# Mutating a minibinder against a Kurthia DUF695 protein

The target is a DUF695 domain-containing protein from Kurthia.

Target sequence: MGYVTYLGINFPVDDLTIAKDFNFHLNSEHTDRLALTTVQNEFLHTKYVYAIQLPGELDDLNPQAKIESPIDYELARESLALLILLLRNNLHANDFAAVYFCWFGDEEEKLLGAAEIDLLSSQIPEIHTEERFLIRFNK

Starting binder: SMTPEEVREKAASLLDQAQDILDTGSGTNDEIVFLLSEFLSVIKEGNAFEAQKDLFDRKRAIFAEALDQ

The predicted pose of the binder on its target:
């Protein structure tokens, strides 16, 4: 059991054209409903919350990983880019989404860092993530 | 498990499919996101990131084209 990544969106995942094909996991075995509710209320503040898996781990977006595990860092950068494109394609104007990640079991622990991403930007920003980290995506 | 050649063939096929969607307008950007996510998963599972850098150049070009639309 390692990091868990929670996606918050304001529409049901069923509205995504590729929901069945994109690797979004709604499996309760990975995340219990108390953990989902805690993350939703404390950090994401979105109508819907899902546990998701990306090809790269977003906790690898940090300077140490860039030096010590550059392949993992690049997979994380590429995964962030794909998430941005997915959200840009699917959010309504003036809407937001968020992701929060932490070690499994740390969902009630204090937030250590946050960043905001403008979905309309042509640039994928440099982000330096922390152990318990929130990213808010604005459209 | 897949050989390096099989990893490359599968990864390249995913990129071909994504490019075809862009070239023909036959699908959506969400389908492109799916294909590029599968590409990353194949590369990660095959431990082939360093060996397939030219394919990453293709992936980034496809991504940039999709983002521009």
């Amino acid at each position: 059991m390692g990091y868990v990544t929670y996606l918050g969106i304001n529409f049901p995942v069923d509205d995504l054209t590729i929901a069945k094909d994109f690797n979004f996991h709604l499996n309760s075995e990975h995340t219990d409903r108390l953990a989902l509710t805690t993350v939703q209320n404390e950090f994401l503040h979105t109508k819907y919350v899902y546990a998701i898996q990306l090809p790269g781990e977003l906790d690898d977006l940090n300077p140490q990983a860039k030096i010590e595990s550059p392949i993992d860092y690049e997979l994380a950068r590429e995964s962030l880019a794909l998430l941005i494109l997915l959200l840009r394609n699917n959010l309504h104007a003036n809407d937001f989404a968020a992701v929060y990640f932490c070690w499994f079991g740390d969902e009630e622990e204090k937030l250590l860092g946050a960043a905001e991403i403008d979905l309309l930007s042509s640039q994928i920003p440099e982000i330096h993530t922390e152990e318990r980290f929130l990213i808010r995506f604005n459209k | 498990s897949m050989t390096p050649e099989e990893v490359r063939e599968k990864a390249a096929s995913l990129l071909d499919q994504a490019q075809d969607i862009l070239d023909t307008g036959s699908g959506t950007n969400d389908e492109i996101v799916f294909l590029l996510s599968e590409f990353l998963s194949v590369i990660k599972e095959g431990n082939a990131f360093e060996a397939q850098k030219d394919l990453f150049d293709r992936k980034r070009a496809i991504f940039a084209e999709a983002l521009d639309q």

Every structure and every change in binding described here is a prediction, not a measurement.

1. The first mutant pairs V33W with L40S and ranks far worse than the starting design. In the binder's second helix, V33 sits against target I18, F22, L85 and L86, while L40 meets target P55, E78 and L82. The mutant cannot be placed reliably on the target. Tryptophan may crowd one nonpolar site while serine leaves the other underfilled, but their effects cannot be separated.

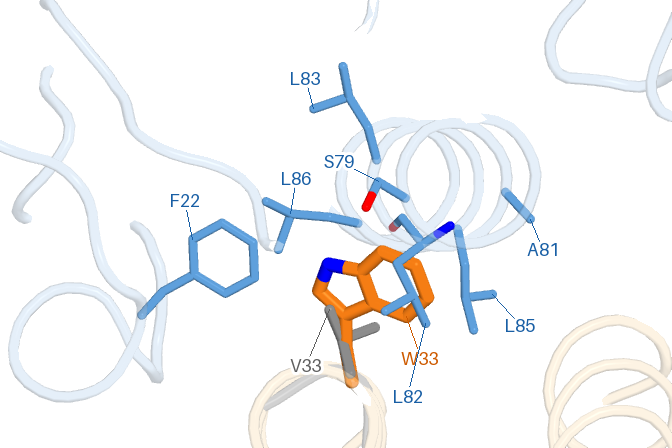
V33W, overlaid on the earlier pose near target F22, L82, L85 and L86, with the old side chain gray, the new one orange and target residues blue. These views use one predicted model apiece and draw its polar contacts as dashes; the text goes by what most predictions agree on, which may be fewer bonds.

2. S37R with L67I gives a large predicted loss. Binder S37 only grazes target F22, P55 and L82, and binder L67, in the third helix, rests against target R88. No dependable arrangement emerges for the mutant. A long, charged arginine may suit the nonpolar surroundings of position 37 poorly, though the branched isoleucine could also contribute.

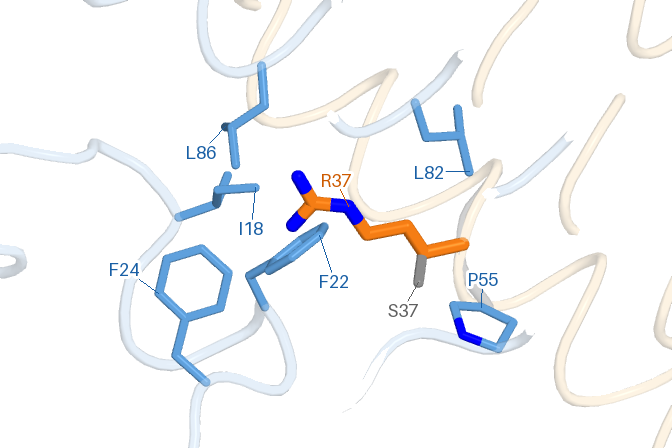
S37R, overlaid on the earlier pose near target F22, P55 and L82.

3. K59D is strongly disfavored by the calculation. The binder's K59, in the third helix, forms a salt bridge with target E78. The new contacts are uncertain, but aspartate would plausibly turn that attraction into repulsion.

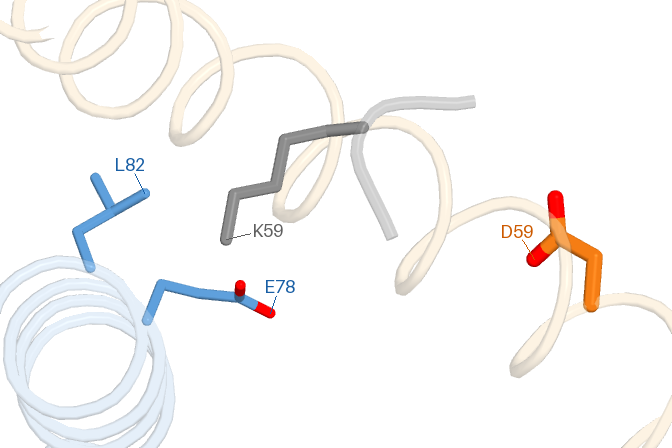
K59D, overlaid on the earlier pose beside target E78 and L82.

4. The mutant carrying D30K and L67K is far inferior by the score. Binder D30, in the second helix, touches target T17 and I18 and hydrogen-bonds to N90. Neither lysine can be located with confidence. The first might disrupt that bond, and the second might repel target R88.

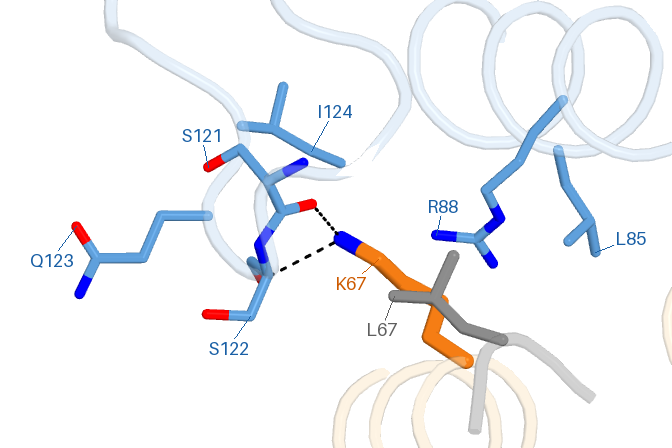
L67K with target L85, R88 and I124.

5. K59R ranks worse than the incumbent, which is still the starting design. Arginine keeps the charge that pairs with target E78, yet the complex is too uncertain to show whether the bridge survives. The loss is smaller than with aspartate, suggesting that positive charge matters and that lysine's shape does too.

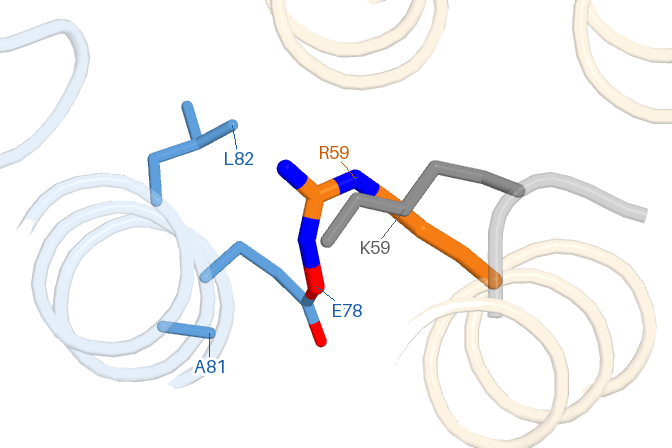
K59R with target E78, A81 and L82.

6. Together, F34W and L40V are predicted to diminish binding greatly. Binder F34, in the second helix, lies against target I18 and D21. Without a trustworthy placement, the cause is open: tryptophan may be too bulky there, or valine too short to reach target P55, E78 and L82 as leucine does.

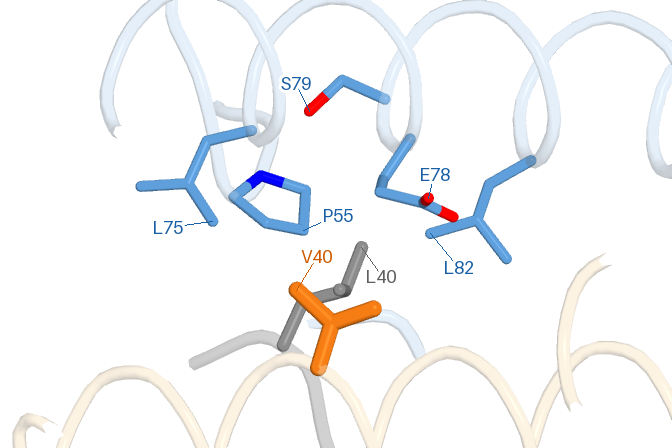
L40V with target P55, E78 and L82.

7. Combining R60Y and A66L brings a predicted loss. In the binder's third helix, R60 forms salt bridges with target E74 and E78, while A66 just brushes target L85. Tyrosine cannot replace those charge pairs, which is a possible cause, although the mutant's contacts are unresolved and neither mutation is tested alone.

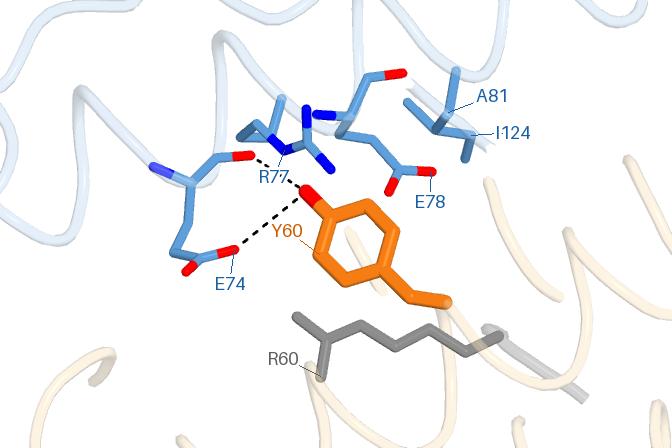
R60Y with target E74, R77 and E78.

8. D30N ranks far better and becomes the incumbent. Asparagine keeps the hydrogen bond to target N90 while giving up the contacts with T17 and I18. Nearby, binder V33 trades target I18 for L82, and binder F34 gains target F22. A neutral amide probably sits more easily than a charged carboxylate beside this nonpolar patch, since it costs less to pull away from water.

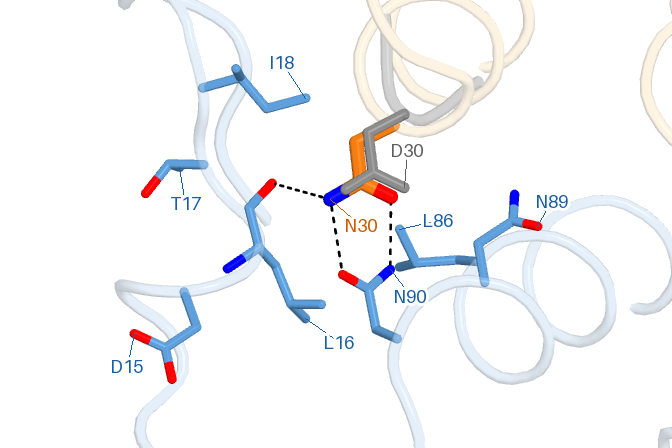
D30N with target T17, I18, L86 and N90.

9. E50F is inferior by the score to the new incumbent. E50, in a binder loop, contacts target I71, and phenylalanine keeps that contact while adding target P70. The contacts do not explain the loss, but they show that touching more of the target need not help.

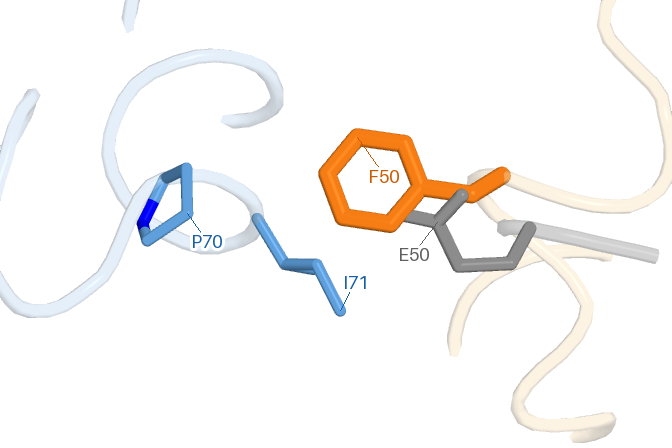
E50F with target P70 and I71.

10. V33I leaves the ranking essentially unchanged and is not kept. Isoleucine meets the same target leucines as valine: L82, L85 and L86. Binder T28 and E31 pick up target I18 and F22, respectively, without net benefit. The site seems to tolerate an extra methyl group without rewarding it.

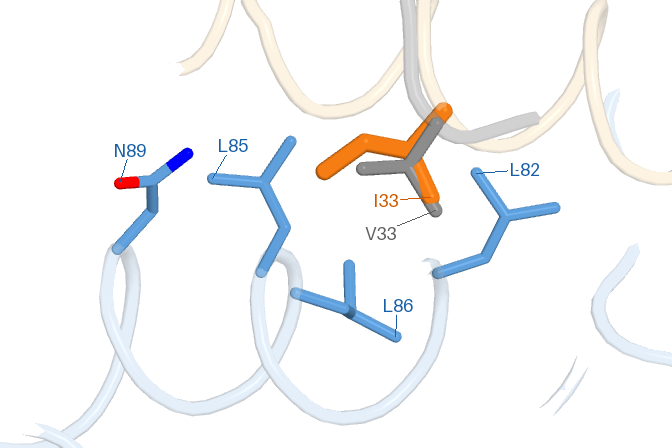
V33I with target L82, L85 and L86.

11. The calculation strongly disfavors F34D with F49I. In the incumbent, binder F34 nestles among target L16, F22 and L86, whereas aspartate only skims I18 and A19. In the binder's loop, isoleucine at 49 keeps target I71 and L75 but loses E74. Putting a charge in place of the ring at 34 is a likely cost, though both mutations may matter. New contacts along the third helix do not compensate.

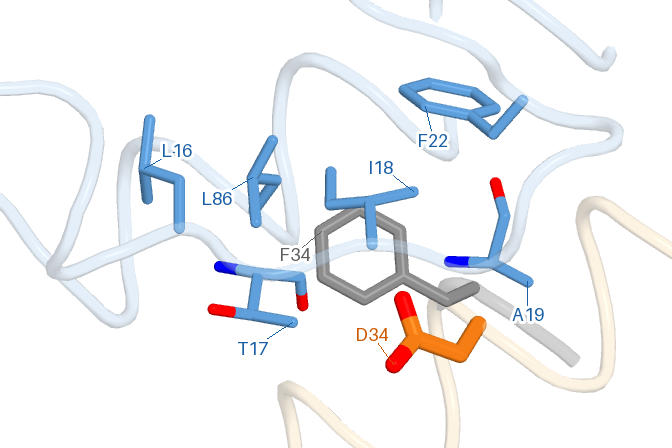
F34D with target L16, I18, A19, F22 and L86.

12. F34A on its own is predicted to diminish binding. Alanine touches target I18 and F22 but no longer reaches L16 or L86, and binder V33 loses target L82. Gains elsewhere include a hydrogen bond from the backbone of binder L67 to target R88, yet they apparently cannot make up for the space the ring fills.

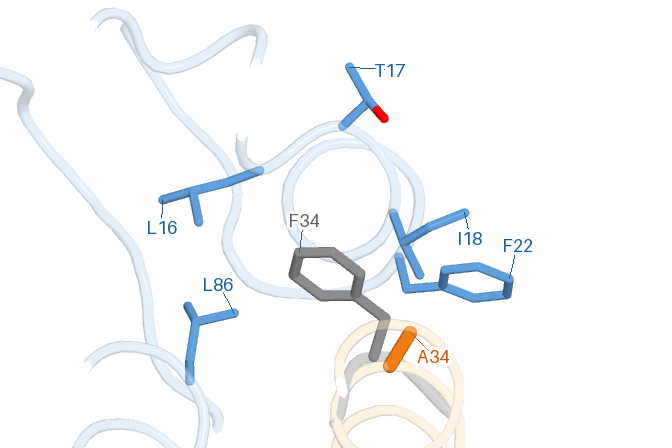
F34A with target L16, I18, F22 and L86.

13. N30G produces a large predicted loss. Glycine has no side chain to hydrogen-bond with target N90 and makes no lasting contact. Binder L40 and F63 also lose target L82, although binder N29 gains a bond to target N89. Removing the original charge at 30 thus seems insufficient: the amide itself appears useful, and glycine may also loosen the helix.

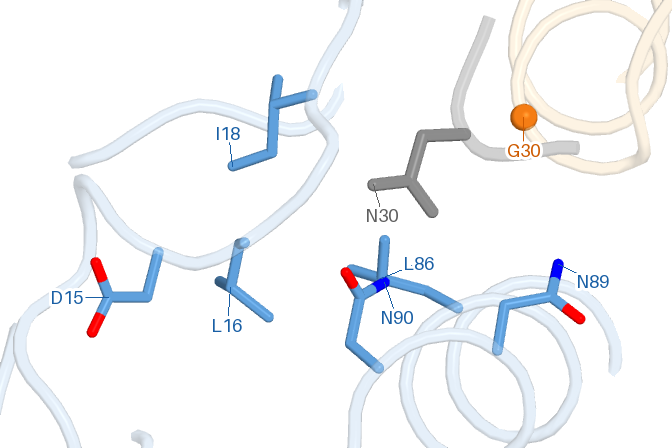
N30G with target L86, N89 and N90.

14. F34V plus A66Y ranks far worse. Valine touches only target I18, leaving the patch formed by L16, F22 and L86. Tyrosine lies against target L85 and N89 and hydrogen-bonds to the latter, while binder V33 and F63 both lose target L82. The result fits the cost of removing the ring at 34, but the tyrosine's own effect is unknown.

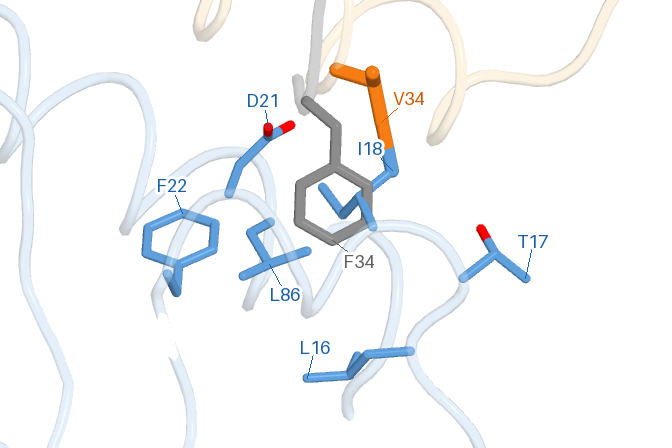
F34V with target L16, I18, F22 and L86.

15. S37L is predicted to boost binding and joins D30N in the incumbent. Where serine hardly reaches target P55 and L82, leucine settles against both, and binder K59 also gains contact with L82. A medium-sized hydrophobic side chain probably fills space that serine leaves open.

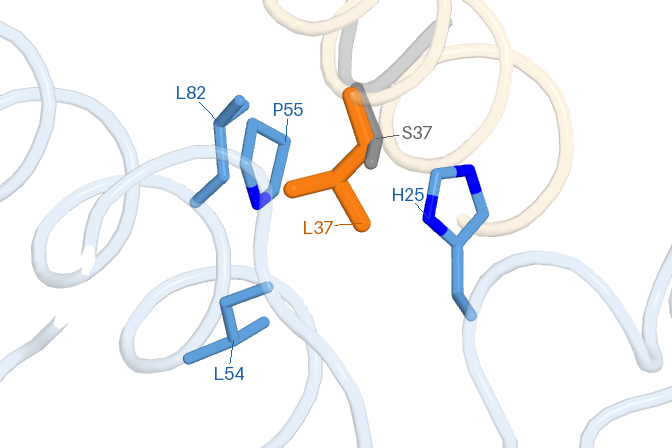
S37L with target L54, P55 and L82.

16. F56M with A66L is superior by the score, and both mutations are carried forward. In the binder's third helix, methionine turns a glancing contact with target E78 into a close one, and leucine does the same with target L85. Binder F34 gains contact with target L16, while binder L67 loses target R88. A snugger fit along the target helix may explain the gain, but neither mutation can be credited alone, and A66L is also part of the lower-ranked seventh mutant.

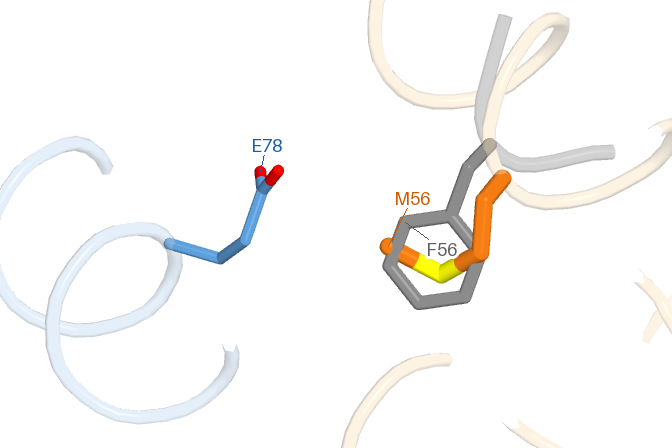
F56M with target E78.

17. L37E is heavily disfavored by the calculation. In the incumbent, L37 contacts target P55 and L82, and its backbone hydrogen-bonds to target N23. Glutamate still touches P55 and bonds to N23, but it loses L82, and the binder sits differently on the target. This supports the inference that position 37 needs nonpolar bulk, not simply a longer side chain.

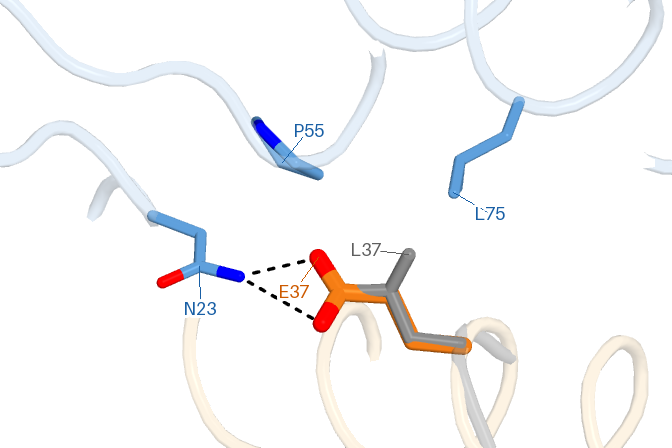
L37E near target N23, P55 and L75, with the old binder overlaid on the new pose.

18. E31Q ranks about level with the incumbent, which stays. Glutamate at this second-helix position only grazes target A19, and glutamine is similarly faint against target I18. Unlike at binder position 30, swapping an acid for an amide seems to matter little, probably because the residue lies at the edge of the interface.

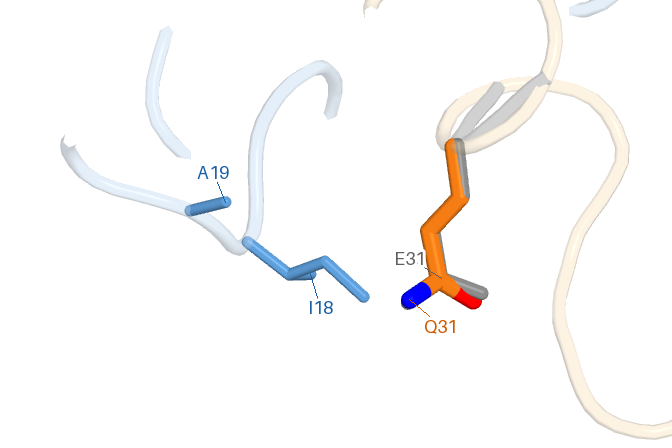
E31Q with target I18 and A19.

The best design overall is mutant 16, which carries D30N, S37L, F56M and A66L. It ranks far better than the start, and its interface is predicted with confidence.

Final binder: SMTPEEVREKAASLLDQAQDILDTGSGTNNEIVFLLLEFLSVIKEGNAFEAQKDLMDRKRAIFAELLDQ

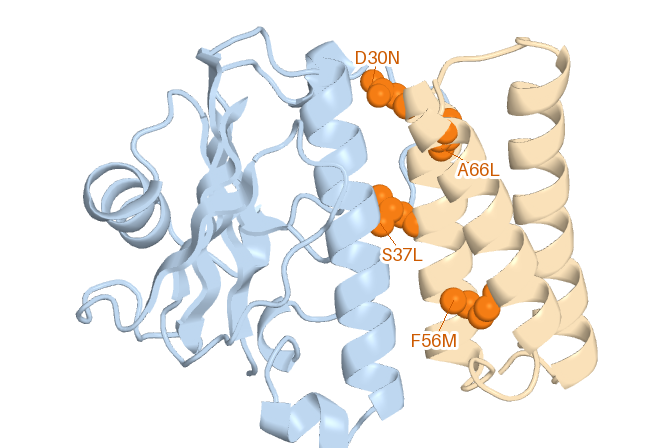
The final complex, with the target pale blue, the binder pale orange and the side chains that differ from the start as orange spheres.

The predictions favor a binder that covers target L82, L85, L86 and P55 with a hydrophobic face. On the binder's second helix, that means valine or isoleucine at 33, phenylalanine at 34 reaching target L16, F24 and L86, and leucines at 36, 37 and 40. The third helix adds F63, with M56 and L66 favored as a pair, and F49 in the loop covers target I71 and L75.

Around that face, the calculation favors specific polar partners. Binder position 30 does best as a neutral asparagine, hydrogen-bonded to target N90 and the backbone of L16. Binder K59 and R60 pair with target E78, and binder K44 bonds to the backbone of target P55. The roles of binder L36, K44 and F63 rest on modelled contacts alone.

The predictions argue against an acid at binder position 37 or 59, arginine at 59, glycine at 30, a small side chain at 34 and phenylalanine at 50. On the weaker evidence of double mutants, they also discourage tryptophan at 33 or 34, shortening L40 and giving up the charge of R60.